The target is a Rieske domain-containing protein from Gemmatimonadota: MSGGTREGEEREPGHAFETVAAVADLAEGSLLGVRTSAGEEICLFNFRGRVGAVHNVCTHAEFPLSDGTLLKDGTIECVWHGAQYSCLTGEVRRGPAIEPVAVYDVRVEDEKVKVRRRMP

The starting design is a 67-residue helical minibinder: QVDPFAVLEVLQPTKEENAEFDRWYAKQRERFARENPGPSKAQIRKFRNEAYRQYAEELIRRRRAQQ

The site centers on a target loop carrying V79, W80 and H81. Around it lie the target's H60, F63, D67 to T69, E77, C78, G82 and a loop running from R94 to P96. At the start, the binder surrounds target W80 with Y25, R29 and F32 from helix 2 and I44, F47 and R48 from helix 3, while binder F5 and Y52 rest against target H81. All structures and binding outcomes here come from calculation, and none has been measured.

## Mutant 1: Q54A

Binder Q54, in helix 3, has no stable contact with the target. Trimming it to alanine leaves predicted binding essentially unchanged. A54 makes no lasting contact either, which suggests that the glutamine contributes little to the interface. The starting design remains the current lead.

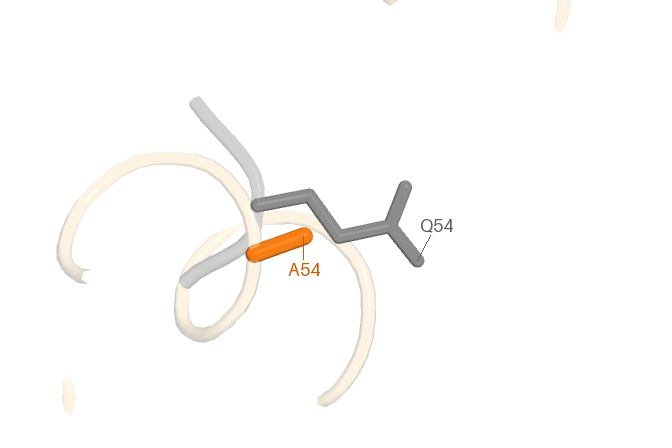
Binder change Q54A, with the old side chain in gray and the new one in orange; target residues, blue in close-ups, are too distant to be drawn here. Throughout, dashed lines are the polar contacts of just the one model drawn; some don't hold up in repeat predictions, and the text doesn't count them.

## Mutant 2: V2P and A33L

Binder V2 sits in the N-terminal loop and A33 in helix 2, and neither engages the target steadily. Together, V2P and A33L are favored by the calculation, and this mutant becomes the current lead.

P2 makes no stable contact, but L33 now reaches target W80, and binder D22 gains a hydrogen bond to target H60. The larger hydrophobic side chain plausibly covers more of the tryptophan's indole ring, although its effect cannot be separated from that of the proline.

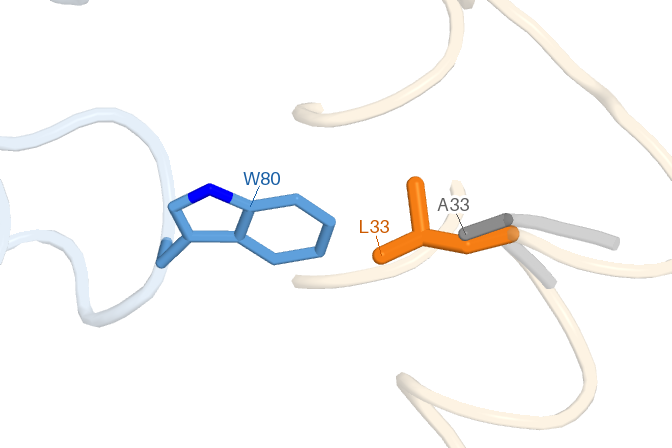
Binder change A33L beside target W80.

## Mutant 3: F5Y and Y25F

F5Y adds a hydroxyl in binder helix 1, where F5 lies against target H81, G82 and R94. Y25F removes one in helix 2, where Y25 contacts target W80 and H81 and hydrogen-bonds to the W80 backbone. The pair is predicted to boost binding, and both changes are carried forward.

Y5 lies along target R94, G95 and P96, while F25 keeps both ring contacts without the hydrogen bond. Binder Y52 gains a hydrogen bond to the backbone of target H81, and binder R48 loses one to that of target C78. A hydroxyl may be easier to accommodate at position 5 than at 25, but this mutant alone cannot apportion the gain.

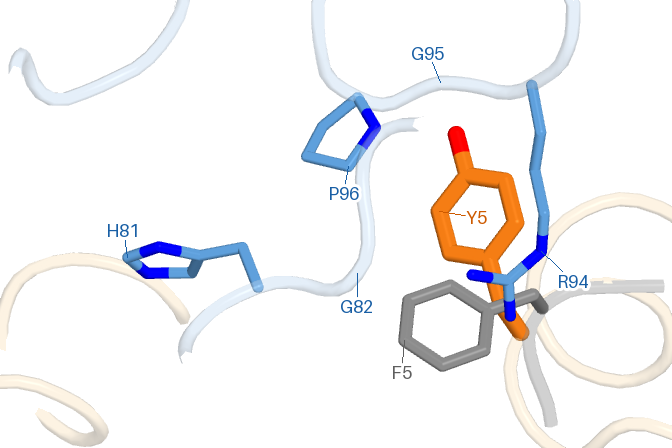
Binder change F5Y with target H81, G82, R94, G95 and P96.

## Mutant 4: Y52N

In the current lead, Y52 of helix 3 rests on target H81 and hydrogen-bonds to its backbone. Replacing it with asparagine is strongly disfavored by the calculation.

N52 has no steady hold on the target, probably because it is too short to span the gap. Binder Y5 and R48 pick up backbone hydrogen bonds to target H81 and C78, respectively. However, Y5 leaves target G95 and P96, and a salt bridge from binder D3 to target R94 disappears. Y52 stays.

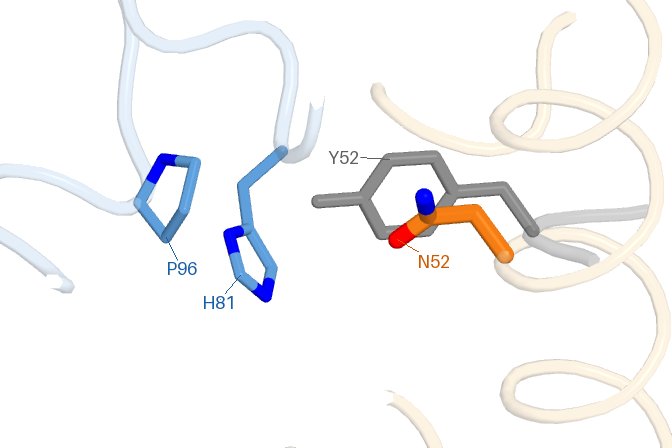
Binder change Y52N with target H81 and P96.

## Mutant 5: F25Y and Y52Q

F25Y restores the hydroxyl on the binder ring that contacts target W80 and H81, while Y52Q replaces the tyrosine that lies on H81 and bonds to its backbone. The combination is predicted to diminish binding and is not kept.

Y25 regains its hydrogen bond to the target W80 backbone, but Q52 only grazes H81. As with asparagine, an amide at 52 seems a poor substitute for a broad aromatic face, though either change could account for the loss.

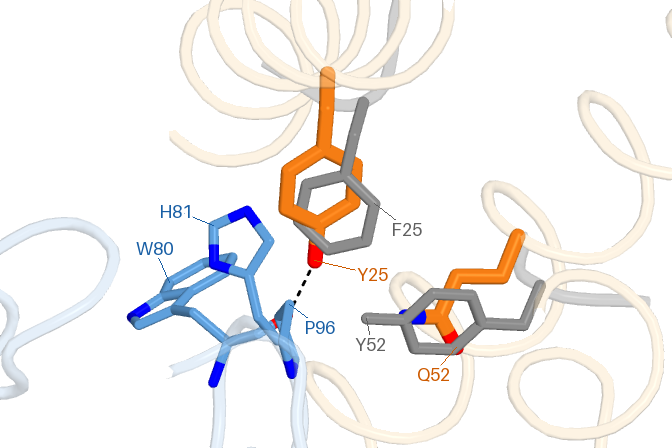
Binder changes F25Y and Y52Q with target W80, H81 and P96.

## Mutant 6: R45N

Binder R45, in helix 3, forms a hydrogen bond with target T69 and a salt bridge with target E77 in the starting design, but only brushes them in the current lead. The calculation is indifferent to R45N, so the lead stands.

N45 has no persistent contact, suggesting that the arginine is dispensable by this stage. Binder Y5 again trades target G95 and P96 for a hydrogen bond to the H81 backbone, and binder D3 loses its salt bridge.

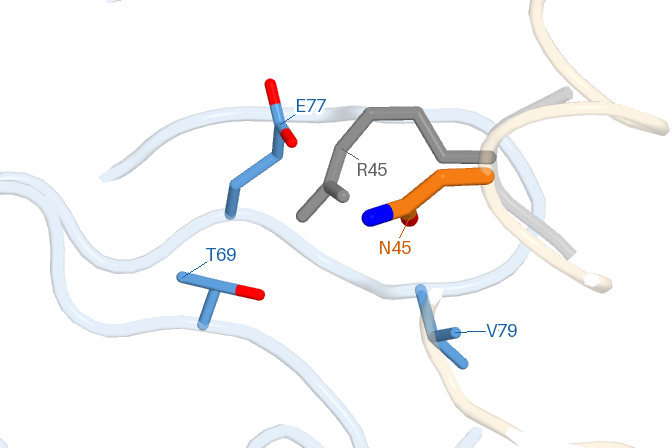
Binder change R45N with target T69, E77 and V79.

## Mutant 7: I44L

Binder I44, in helix 3, nestles against target V79 and W80. Exchanging it for its isomer leucine is predicted to diminish binding sharply, and I44 is retained.

L44 touches the same residues, and binder D3, Y5 and R48 shift their contacts as in mutant 4. The D3 and Y5 shifts also accompany the neutral R45N, so the contacts do not readily explain the loss. One possibility is that isoleucine, which branches closer to the backbone, fits this surface more closely.

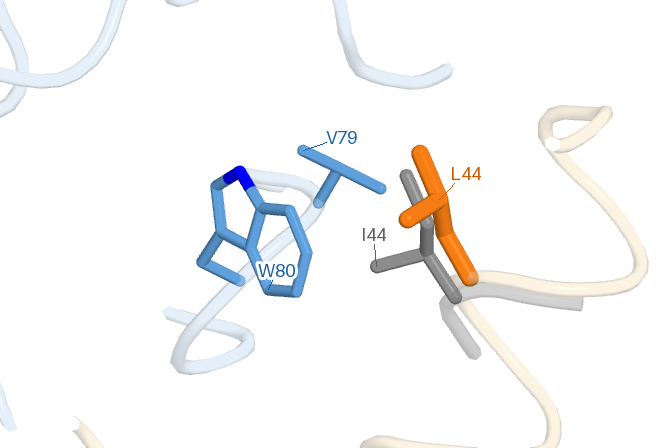
Binder change I44L with target V79 and W80.

## Mutant 8: A56V

Binder A56 lies further along helix 3, with no regular target contact. A56V is favored by the calculation and joins the current lead.

V56 has no steady partner on the target either. Binder Y5 bonds to the target H81 backbone and leaves G95 and P96, and binder D3 loses its salt bridge to target R94. Because this rearrangement also occurs in neutral and disfavored mutants, it does not explain the gain. Valine may act indirectly, through packing within the binder.

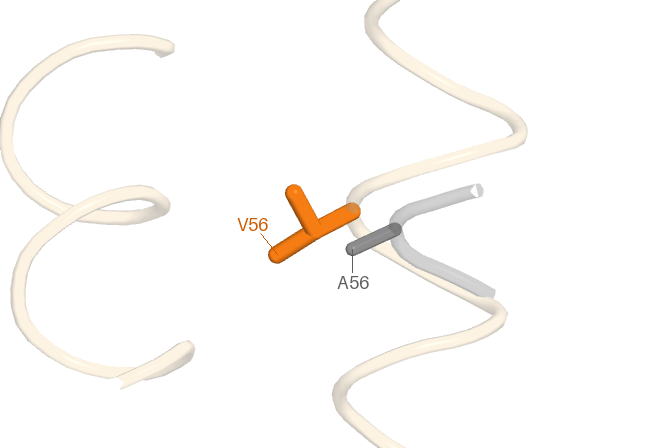
Binder change A56V, with no target residue near enough to draw.

## Mutant 9: F25W and K41V

F25W enlarges the binder ring beside target W80 and H81. K41V shortens a helix 3 lysine that lies against target G68 and hydrogen-bonds to its backbone. The calculation strongly disfavors the pair, and neither change is kept.

W25 still contacts target W80 and H81, whereas V41 loses G68 and merely skims target D67, T69 and V79. The lost lysine anchor, crowding by the larger ring, or both could be responsible.

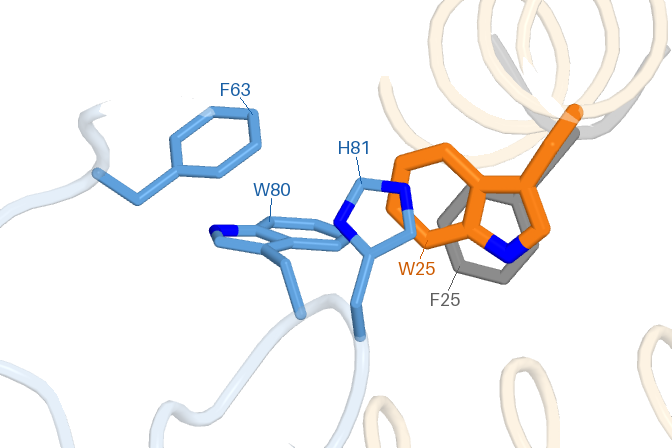
Binder change F25W with target F63, W80 and H81.

## Mutant 10: R29E

Binder R29, in helix 2, lies against the rings of target F63 and W80. Reversing its charge with R29E is predicted to diminish binding greatly, so the arginine stays.

E29 touches the same rings, while binder K41 loses its packing against target G68. The likely difference is chemical: a positive guanidinium group interacts well with electron-rich aromatic faces, whereas a carboxylate does not and is costly to remove from water.

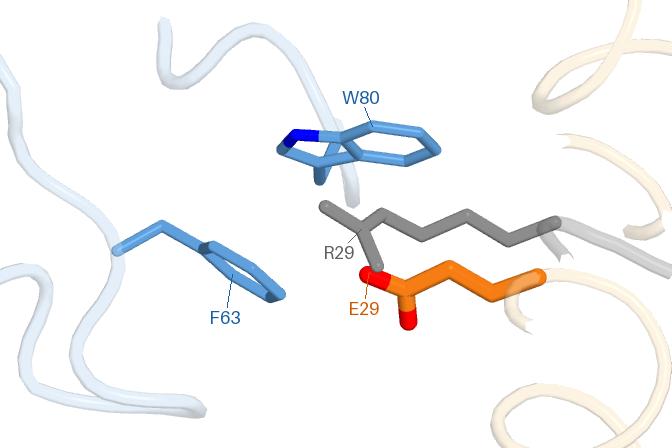
Binder change R29E with target F63 and W80.

## Mutant 11: D22E

Binder D22, in helix 2, hydrogen-bonds to target H60. Lengthening it by a methylene group to glutamate is disfavored by the calculation, and the current lead is unchanged.

E22 hydrogen-bonds to both target H60 and H81 and also presses against H60, but binder F25 loses contact with target W80. The longer side chain appears to gain polar contacts at the expense of more valuable aromatic packing.

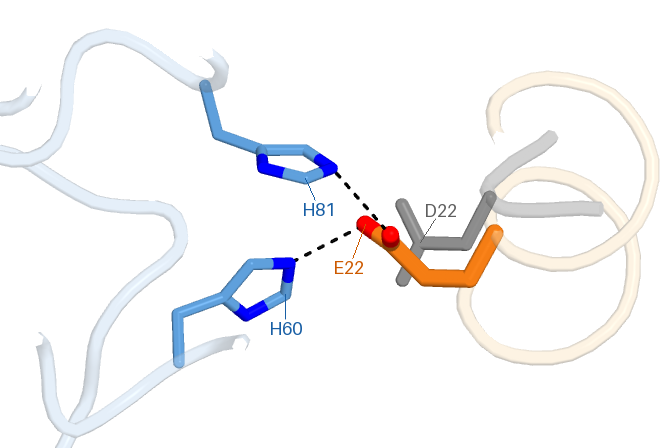
Binder change D22E with target H60 and H81.

## Mutant 12: F25Y

Here binder F25, lying against target W80 and H81, becomes tyrosine with no accompanying change. The predicted result is a large drop in binding, and F25 is retained.

Y25 keeps both contacts and adds the hydrogen bond to the target W80 backbone. That bond may fail to repay the cost of stripping water from the hydroxyl, or it may hold the ring in a poorer position. This isolated result suggests that Y25F contributes to the gain in mutant 3.

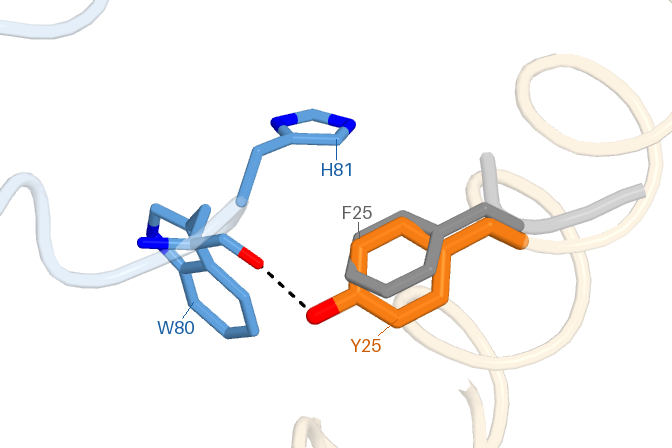
Binder change F25Y with target W80 and H81.

## Mutant 13: F25E and R45Q

F25E puts an acid in place of the binder ring at target W80 and H81, and R45Q neutralizes the arginine that lightly touches target T69 and E77. This mutant is disfavored by the calculation and set aside.

E25 contacts and hydrogen-bonds to target H81 but no longer meets W80. Q45 just brushes target V79, and binder Y52 gains a hydrogen bond to the H81 backbone. Since R45N is neutral in an earlier lead, the missing ring is the likelier cause, though it is not isolated here.

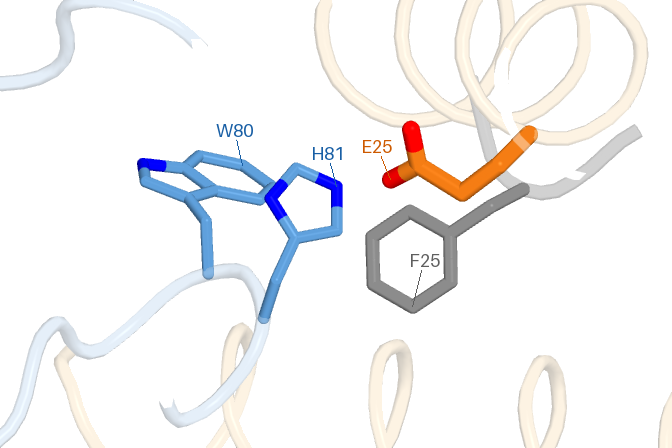
Binder change F25E with target W80 and H81.

## Mutant 14: L33F

Binder L33, in helix 2, covers part of target W80. Phenylalanine in its place is predicted to diminish binding substantially, so leucine stays.

F33 still meets W80, and the contacts offer no clear explanation. A reasonable inference is that alanine is too short here, leucine fits, and a rigid aromatic ring is too bulky.

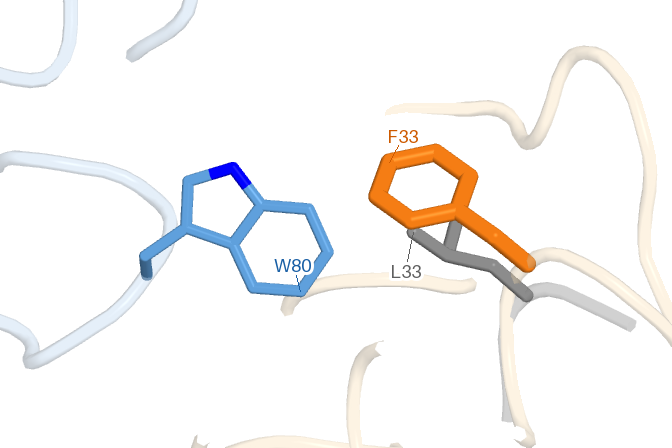
Binder change L33F beside target W80.

## Mutant 15: Y5F and Q12R

Binder Y5 hydrogen-bonds to the target H81 backbone and leans on target R94, while binder Q12 sits in a loop with no stable target contact. Y5F combined with Q12R is heavily disfavored by the calculation and is dropped.

The complex has no reliable predicted arrangement, so new contacts cannot be assigned. Either the missing hydroxyl or the added positive charge could matter.

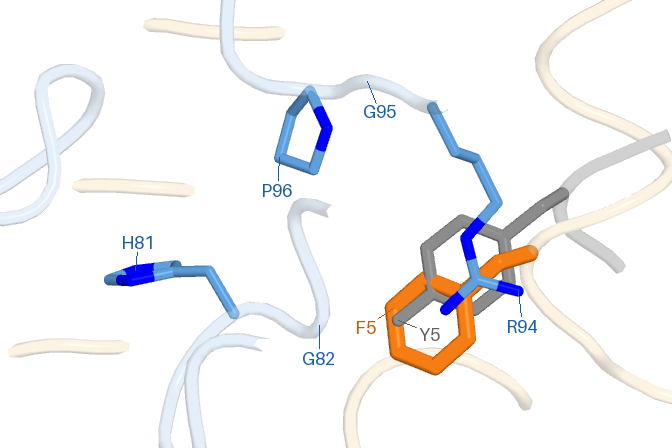
Binder change Y5F with target H81, G82, R94, G95 and P96.

## Mutant 16: Y5F and F25Y

Y5F and F25Y return two binder positions to their starting residues, replacing the tyrosine at target H81 and R94 and the phenylalanine at target W80 and H81. The reversal is predicted to diminish binding steeply, and the current lead stands.

F5 contacts H81 and R94 without a hydrogen bond, and Y25 again bonds to the W80 backbone. F25Y alone already causes a large predicted loss, so the separate value of the Y5 hydroxyl remains uncertain.

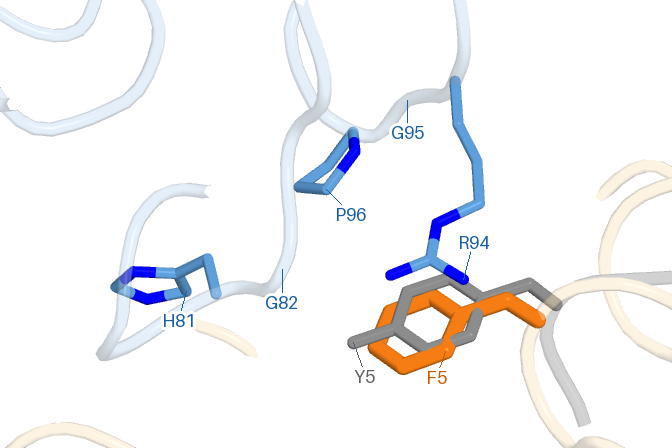
Binder change Y5F shown among target H81, G82 and R94 to P96.

## The final design and what the site favors

The best design carries V2P, F5Y, Y25F, A33L and A56V: QPDPYAVLEVLQPTKEENAEFDRWFAKQRERFLRENPGPSKAQIRKFRNEAYRQYVEELIRRRRAQQ

The calculation strongly favors it over the starting design, and its interface is modelled with confidence.

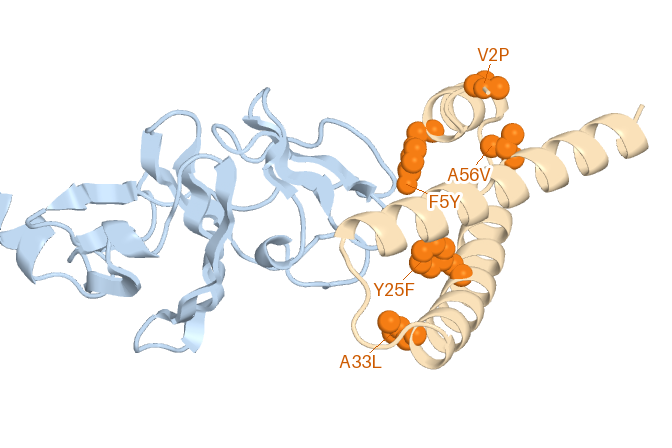
The whole final complex, with the target in pale blue, the binder in pale orange and side chains that differ from the start as orange spheres.

The predictions favor a closely fitted enclosure for target W80, built from binder F25, R29, F32, L33, I44, F47 and R48. They prefer phenylalanine at 25, arginine over glutamate at 29, leucine over phenylalanine at 33, and isoleucine over leucine at 44. Binder R48 also forms a salt bridge with target E77 and hydrogen bonds to the backbone of C78 and V79, although it is never varied, and neither is F32 or F47.

Around this core, the favored design places binder Y5 and Y52 against target H81, the short acid D22 at target H60, and the long K41 at the backbone of target G68. The evidence for Y5 and K41 comes only from paired changes. Valine is favored at binder position 56 without steady target contact, while positions 45 and 54 tolerate asparagine and alanine, respectively.

The predictions argue against a hydroxyl at binder position 25, a negative charge or oversized ring beside target W80, and an amide replacing binder Y52. At this site they favor preserving the fit around target W80 and H81 over adding hydrogen bonds.